# Editing a minibinder against a bacterial stress responsive A/B barrel domain

The target is a bacterial stress responsive A/B barrel domain.

Target sequence: MIKHVVAFRMDKKLSADEKTDAMNKMKSLLEALPPKIDELEAAEVGINFNPTDAAFDVVLTTTHLSKEALGTYAGHPEHLEVLAYIRSVISERIVVDYEVS

Starting binder: MLSERERRLLAAFPSEEAQEALLDLIQQFPEEERDGYAEGLYQSIRRLGPERALEAFAEFNAPDFNEETFERSVERVLRAYRRYRRRRRRRRRR

A model of the two together, with the target as the first chain:
Amino acid sequence: MIKHVVAFRMDKKLSADEKTDAMNKMKSLLEALPPKIDELEAAEVGINFNPTDAAFDVVLTTTHLSKEALGTYAGHPEHLEVLAYIRSVISERIVVDYEVS
Amino acid sequence: MLSERERRLLAAFPSEEAQEALLDLIQQFPEEERDGYAEGLYQSIRRLGPERALEAFAEFNAPDFNEETFERSVERVLRAYRRYRRRRRRRRRR
């Protein structure tokens, strides 16, 4: 079983209201993906409440049954359409992929 | 030898130049993930069209690889696809 963890920083050009709306929309779109993508077992989005200089704004954790399933998810059309939106509202992302026995 | 999913993906690009570039692109992924990436990319091409699918695919998957080499492979596929599309467009103009 694979965990795919992605953290995002929101684009600094967004106003406070725009950032809030964007983060809620990201959460809604990402958490709606599991029923649309067979290779995506679960998706959870957390919005950070503690904004420090080191903090990222949003974290996504996805679950996949195999490394092959992660690959299909990564290129899946439903996922890419959501990522097109996300790209328009973030400035940075970082990724950690790890196995869970 | 190419998997069934890899063969299906290549067949979506009926240009030898595009197929060679696309194979080079897929071979940049770890072997265990290639079949999955080929499937996901094929589904994206069917829904979004080749150009948009490859651009989105590259942007969100490039950080996991040698970004410069990956981006060049994507550009090669897109260039070959655009050449193929221009030739197909000329044949349909009569």

Every structure and binding outcome here is a prediction, with no experimental affinity measurement behind it.

## Binder helix 3 and the target surface around Thr72 and Gly75

Round 1 tries Glu39Asn in binder helix 3, and computed binding stays about level. Both side chains rest against target Thr72, so this contact seems to need neither glutamate's charge nor its length.

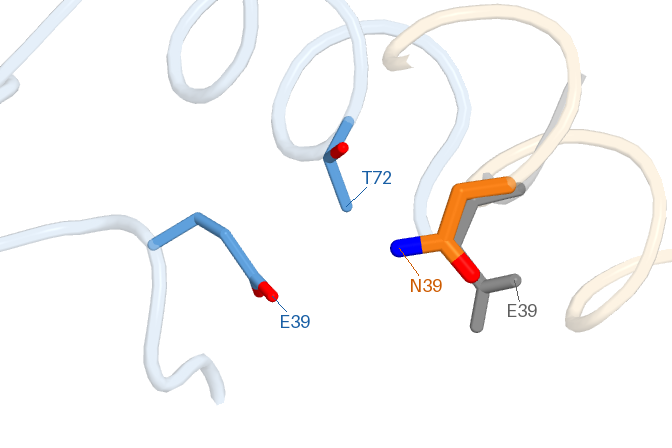
Glu39Asn beside target Thr72 and the target's own Glu39, with the old side chain gray, the new one orange and target residues blue. These views use one predicted model apiece and draw its polar contacts as dashes; the discussion ignores those that don't recur across predictions.

Round 2 combines Gly36Asp with Gly40Ala and is predicted to bind far worse. In the baseline, binder Gly36 hydrogen-bonds through its backbone to target Thr72, while Gly40 grazes Thr72, Gly75, His76 and Pro77. The variant has no reliable docked structure. Glycines let helices approach closely, so either added side chain could be in the way.

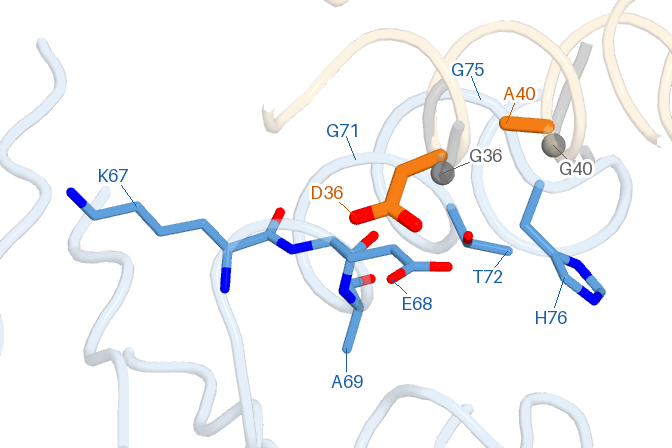
Gly36Asp and Gly40Ala laid onto the baseline pose, near target Glu68, Gly71, Thr72 and Gly75.

In round 3, Gly40Met alone underperforms badly in silico. The model cannot place the binder with confidence. Gly40's light contacts probably mark a tight gap with no room for methionine.

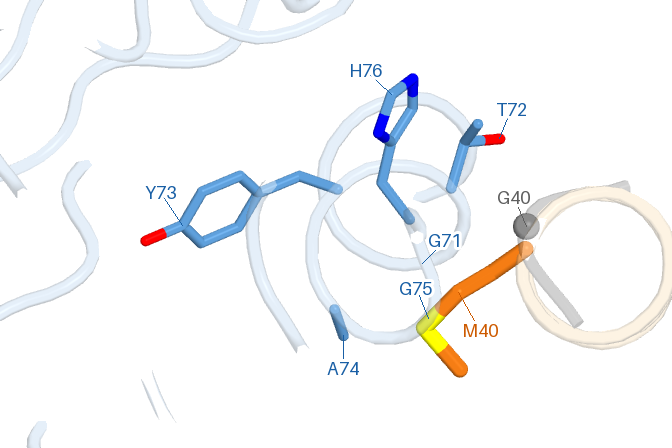
Gly40Met overlaid on the baseline pose, with target residues Gly71 through His76.

Round 4 makes Ser44Lys, and computed binding goes down sharply. Binder Ser44 hydrogen-bonds to the backbone of target Gly75 and sits against Pro77. With lysine, no dependable complex emerges, perhaps because a long, charged side chain cannot fit so near the target backbone.

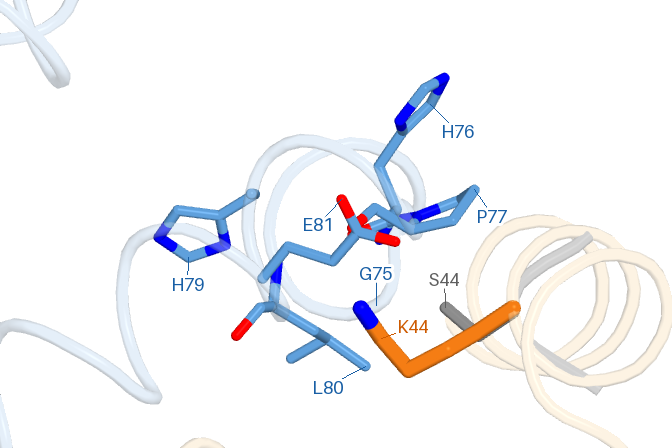
Ser44Lys laid onto the baseline pose, near target Gly75, Pro77, Leu80 and Glu81.

Round 5 pairs Glu33Arg with Gly40Ala, which is expected to hurt a great deal. Binder Glu33 lies against target Lys67, and the variant's placement is uncertain. Arginine could repel that lysine, or alanine could crowd position 40. Both Gly40Ala variants carry a second edit, so neither isolates its effect.

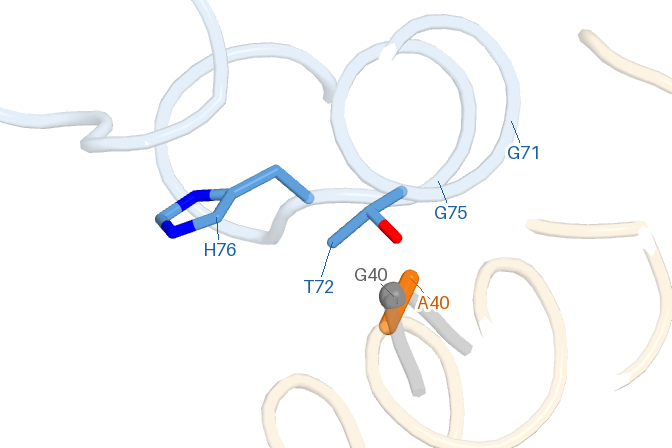
Gly40Ala with target Gly71, Thr72, Gly75 and His76.

Ser44Leu, in round 6, is predicted to bind much worse. Serine's hydrogen bond to target Gly75 is no longer possible, and the binder finds no convincing position. Since leucine is uncharged, the problem it shares with lysine may be bulk.

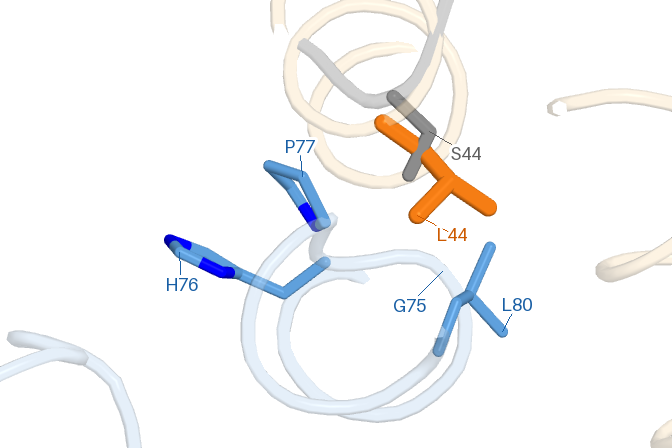
Ser44Leu overlaid on the baseline pose, beside target Gly75, His76, Pro77 and Leu80.

Round 7 brings Asp35Ser and Ser44Gly, leaving computed binding roughly unchanged. In binder helix 3, Ser35 replaces a like-charge encounter with target Glu68 with a hydrogen bond. Gly44 gives up the bond to Gly75, while binder Leu48 gains contact with target Pro77 and Leu80, and binder Phe57 with Ala74. These gains and losses might cancel, or each might matter little.

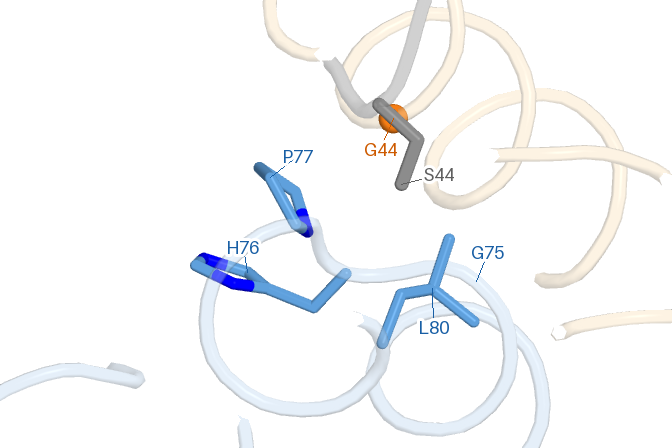
Ser44Gly with target Gly75, His76, Pro77 and Leu80.

## Binder helices 3 and 4 along the target's helical face

Round 8 tests Arg47Tyr in helix 3 with Phe60Asp in helix 4, and the pair matches the baseline in silico. Tyr47 keeps arginine's contact with target Pro77 but loses the salt bridge to Glu78. Phe60 lay against target Leu83 and Arg87, whereas Asp60 touches Leu80 and Leu83 and forms a salt bridge with Arg87. Binder Asp64 also pairs with target Arg93. The new charge pairs may offset the lost one.

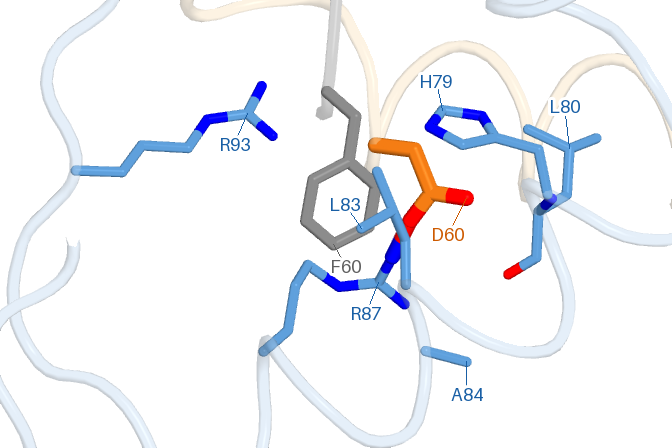
Phe60Asp among target Leu80, Leu83, Arg87 and Arg93.

Round 9 takes Ser44Gly alone, and it is expected to make little difference. The hydrogen bond to target Gly75 disappears, and binder Leu48 again reaches Pro77 and Leu80. Set beside lysine and leucine, this suggests that small size matters more here than the hydroxyl.

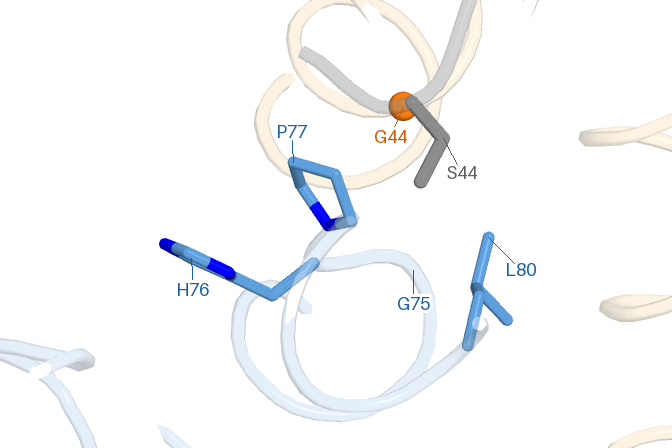
Ser44Gly as a single edit, near target Gly75, Pro77 and Leu80.

With Gly36His in round 10, computed binding goes down steeply. The baseline's backbone hydrogen bonding to target Thr72 gives way to an unreliable model of the complex. A histidine ring likely holds the helices too far apart, which fits the Gly36Asp variant too.

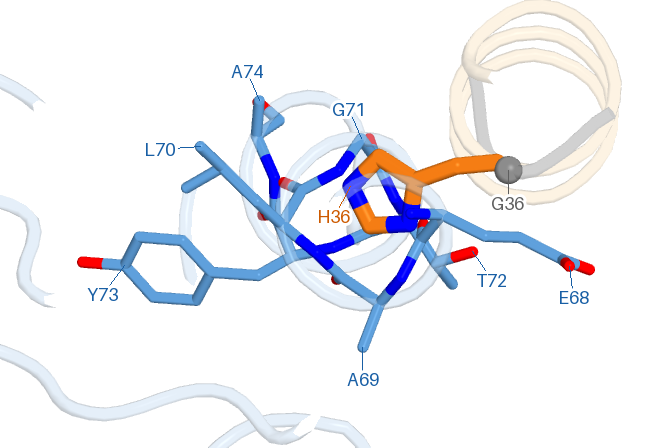
Gly36His laid onto the baseline pose, with target residues Glu68 through Ala74.

Round 11 combines Glu39Gly and Glu59Lys and underperforms in silico. Binder Gly39 only brushes target Thr72, and binder Glu33 loses contact with Lys67. In helix 4, Lys59 still touches target Arg87 and makes a backbone hydrogen bond with it, but the salt bridge becomes a meeting of positive charges. Repulsion and lost packing are both plausible causes.

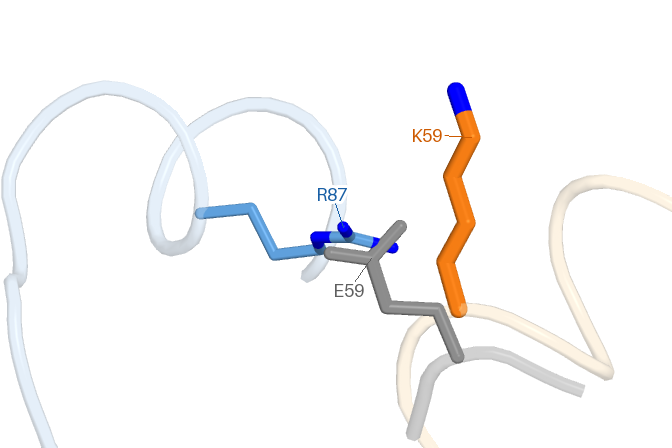
Glu59Lys next to target Arg87.

Round 12 introduces Gln43Tyr and Arg47Ile, together predicted to bind far worse. In the baseline, both helix 3 residues lean on target Pro77, with Gln43 hydrogen-bonding to His76 and Arg47 pairing with Glu78. The variant does not dock convincingly. Lost polar contacts or awkward bulk could be responsible, at either position.

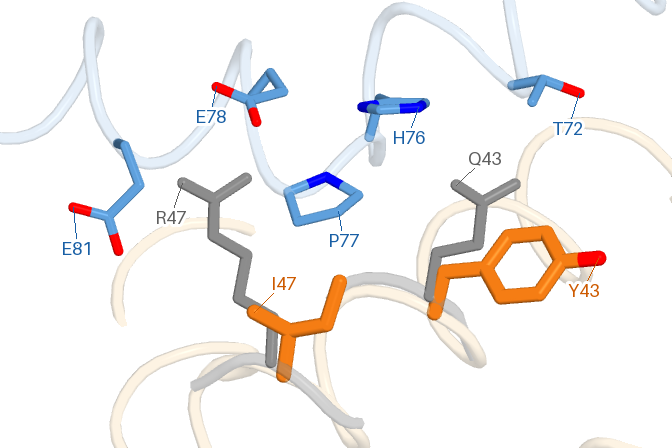
Gln43Tyr and Arg47Ile with target His76, Pro77, Glu78 and Glu81.

Arg47Gly, the edit in round 13, is expected to hurt. Glycine can supply neither arginine's packing on target Pro77 nor its salt bridge to Glu78, and the pose becomes uncertain. Tyrosine kept the Pro77 contact in round 8, so covering that proline may matter, although that variant also changed position 60.

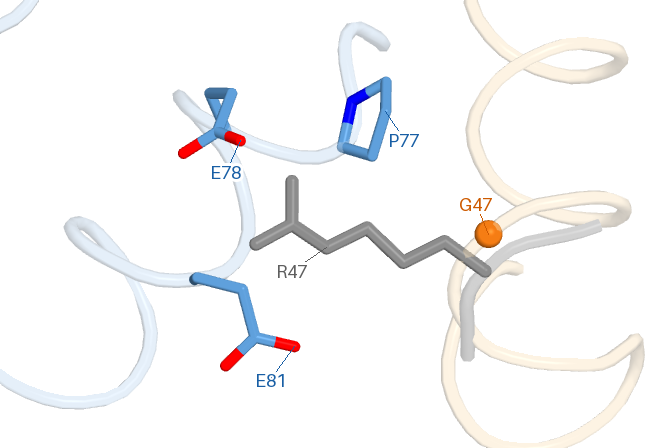
Arg47Gly with target Pro77, Glu78 and Glu81.

## Binder helix 4 and the patch around target Leu80 and Leu83

Round 14 makes Phe60Met, which outperforms the baseline in silico and replaces it. Methionine keeps the contacts with target Leu83 and Arg87 and adds Leu80 and Ala84. Binder Asp64 gains a salt bridge to Arg93, while position 60 loses its backbone bond to that residue. Binder Ala56 loses its packing on Leu80, and Glu59 its pairing with Arg87.

A flexible, nonpolar chain may follow this surface better than a rigid ring or a charged aspartate. The Asp64 bridge also appeared in round 8 without a net gain, so it is a weaker explanation.

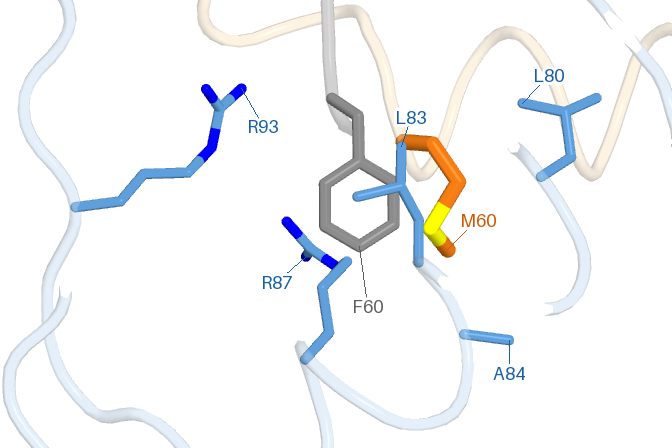
Phe60Met against target Leu80, Leu83, Ala84, Arg87 and Arg93.

Round 15 adds Asn61Tyr, and computed binding goes up sharply, making this the new baseline. Binder Asn61 hydrogen-bonded to the backbone of target Ala74, whereas tyrosine nestles against Ala74, His79 and Leu83. Binder Phe57 now reaches Ala74 and Leu80, and Met60 trades Leu80 and Ala84 for Ile86. The ring probably fills a largely nonpolar hollow, burying enough surface to outweigh the lost hydrogen bond.

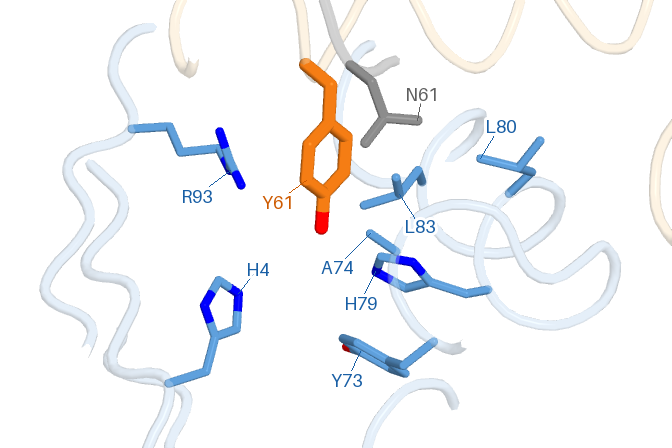
Asn61Tyr with target Ala74, His79, Leu80 and Leu83.

Round 16 adds Ala56Thr and Glu75Arg, which together are predicted to bind better and are kept. Binder Ala56 only skimmed target Leu80, but threonine sits against both Leu80 and Ala84. Binder Leu41 gains contact with target Gly75, and Leu48 with Pro77 and Leu80. Binder position 75, in helix 5, has no stable target contact before or after. Threonine's packing is the more visible explanation, but neither edit is tested alone.

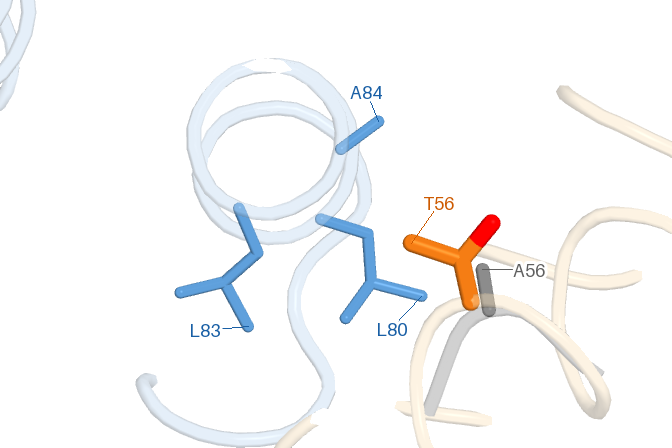
Ala56Thr beside target Leu80, Leu83 and Ala84.

## The whole interface

The best design carries Ala56Thr, Phe60Met, Asn61Tyr and Glu75Arg. It has a confidently modelled interface and is predicted to bind far better than the start.

Final binder: MLSERERRLLAAFPSEEAQEALLDLIQQFPEEERDGYAEGLYQSIRRLGPERALETFAEMYAPDFNEETFERSVRRVLRAYRRYRRRRRRRRRR

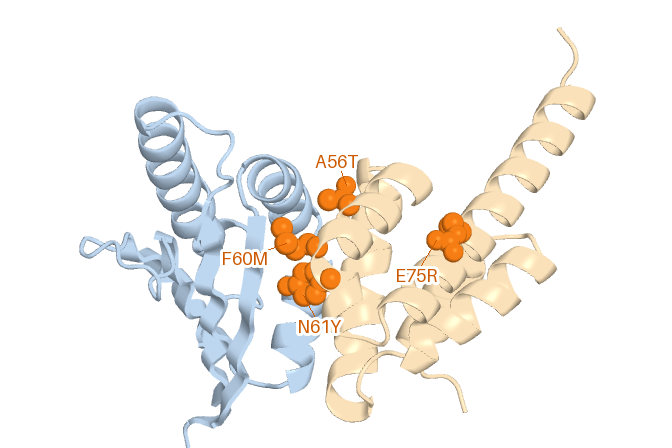
The final complex, with the target pale blue, the binder pale orange and the side chains that differ from the start as orange spheres.

The predictions favor a close fit between binder helix 3 and the target stretch from Thr72 to Pro77. That means glycine at binder positions 36 and 40, and serine or glycine at 44. Every variant with a larger residue at one of these sites is predicted to bind far worse.

Around that fit, the models support keeping binder Gln43 by target His76 and Arg47 across Pro77 and Glu78, while position 39 accepts glutamate or asparagine. Positive charges facing target Lys67 or Arg87 look best avoided, though that evidence comes only from paired edits.

The clearest predicted gains come from binder helix 4 covering the target's nonpolar patch. The models favor tyrosine at 61 against Ala74, His79 and Leu83, flexible methionine at 60 along Leu83, Ile86 and Arg87, and, more tentatively, threonine at 56 against Leu80 and Ala84.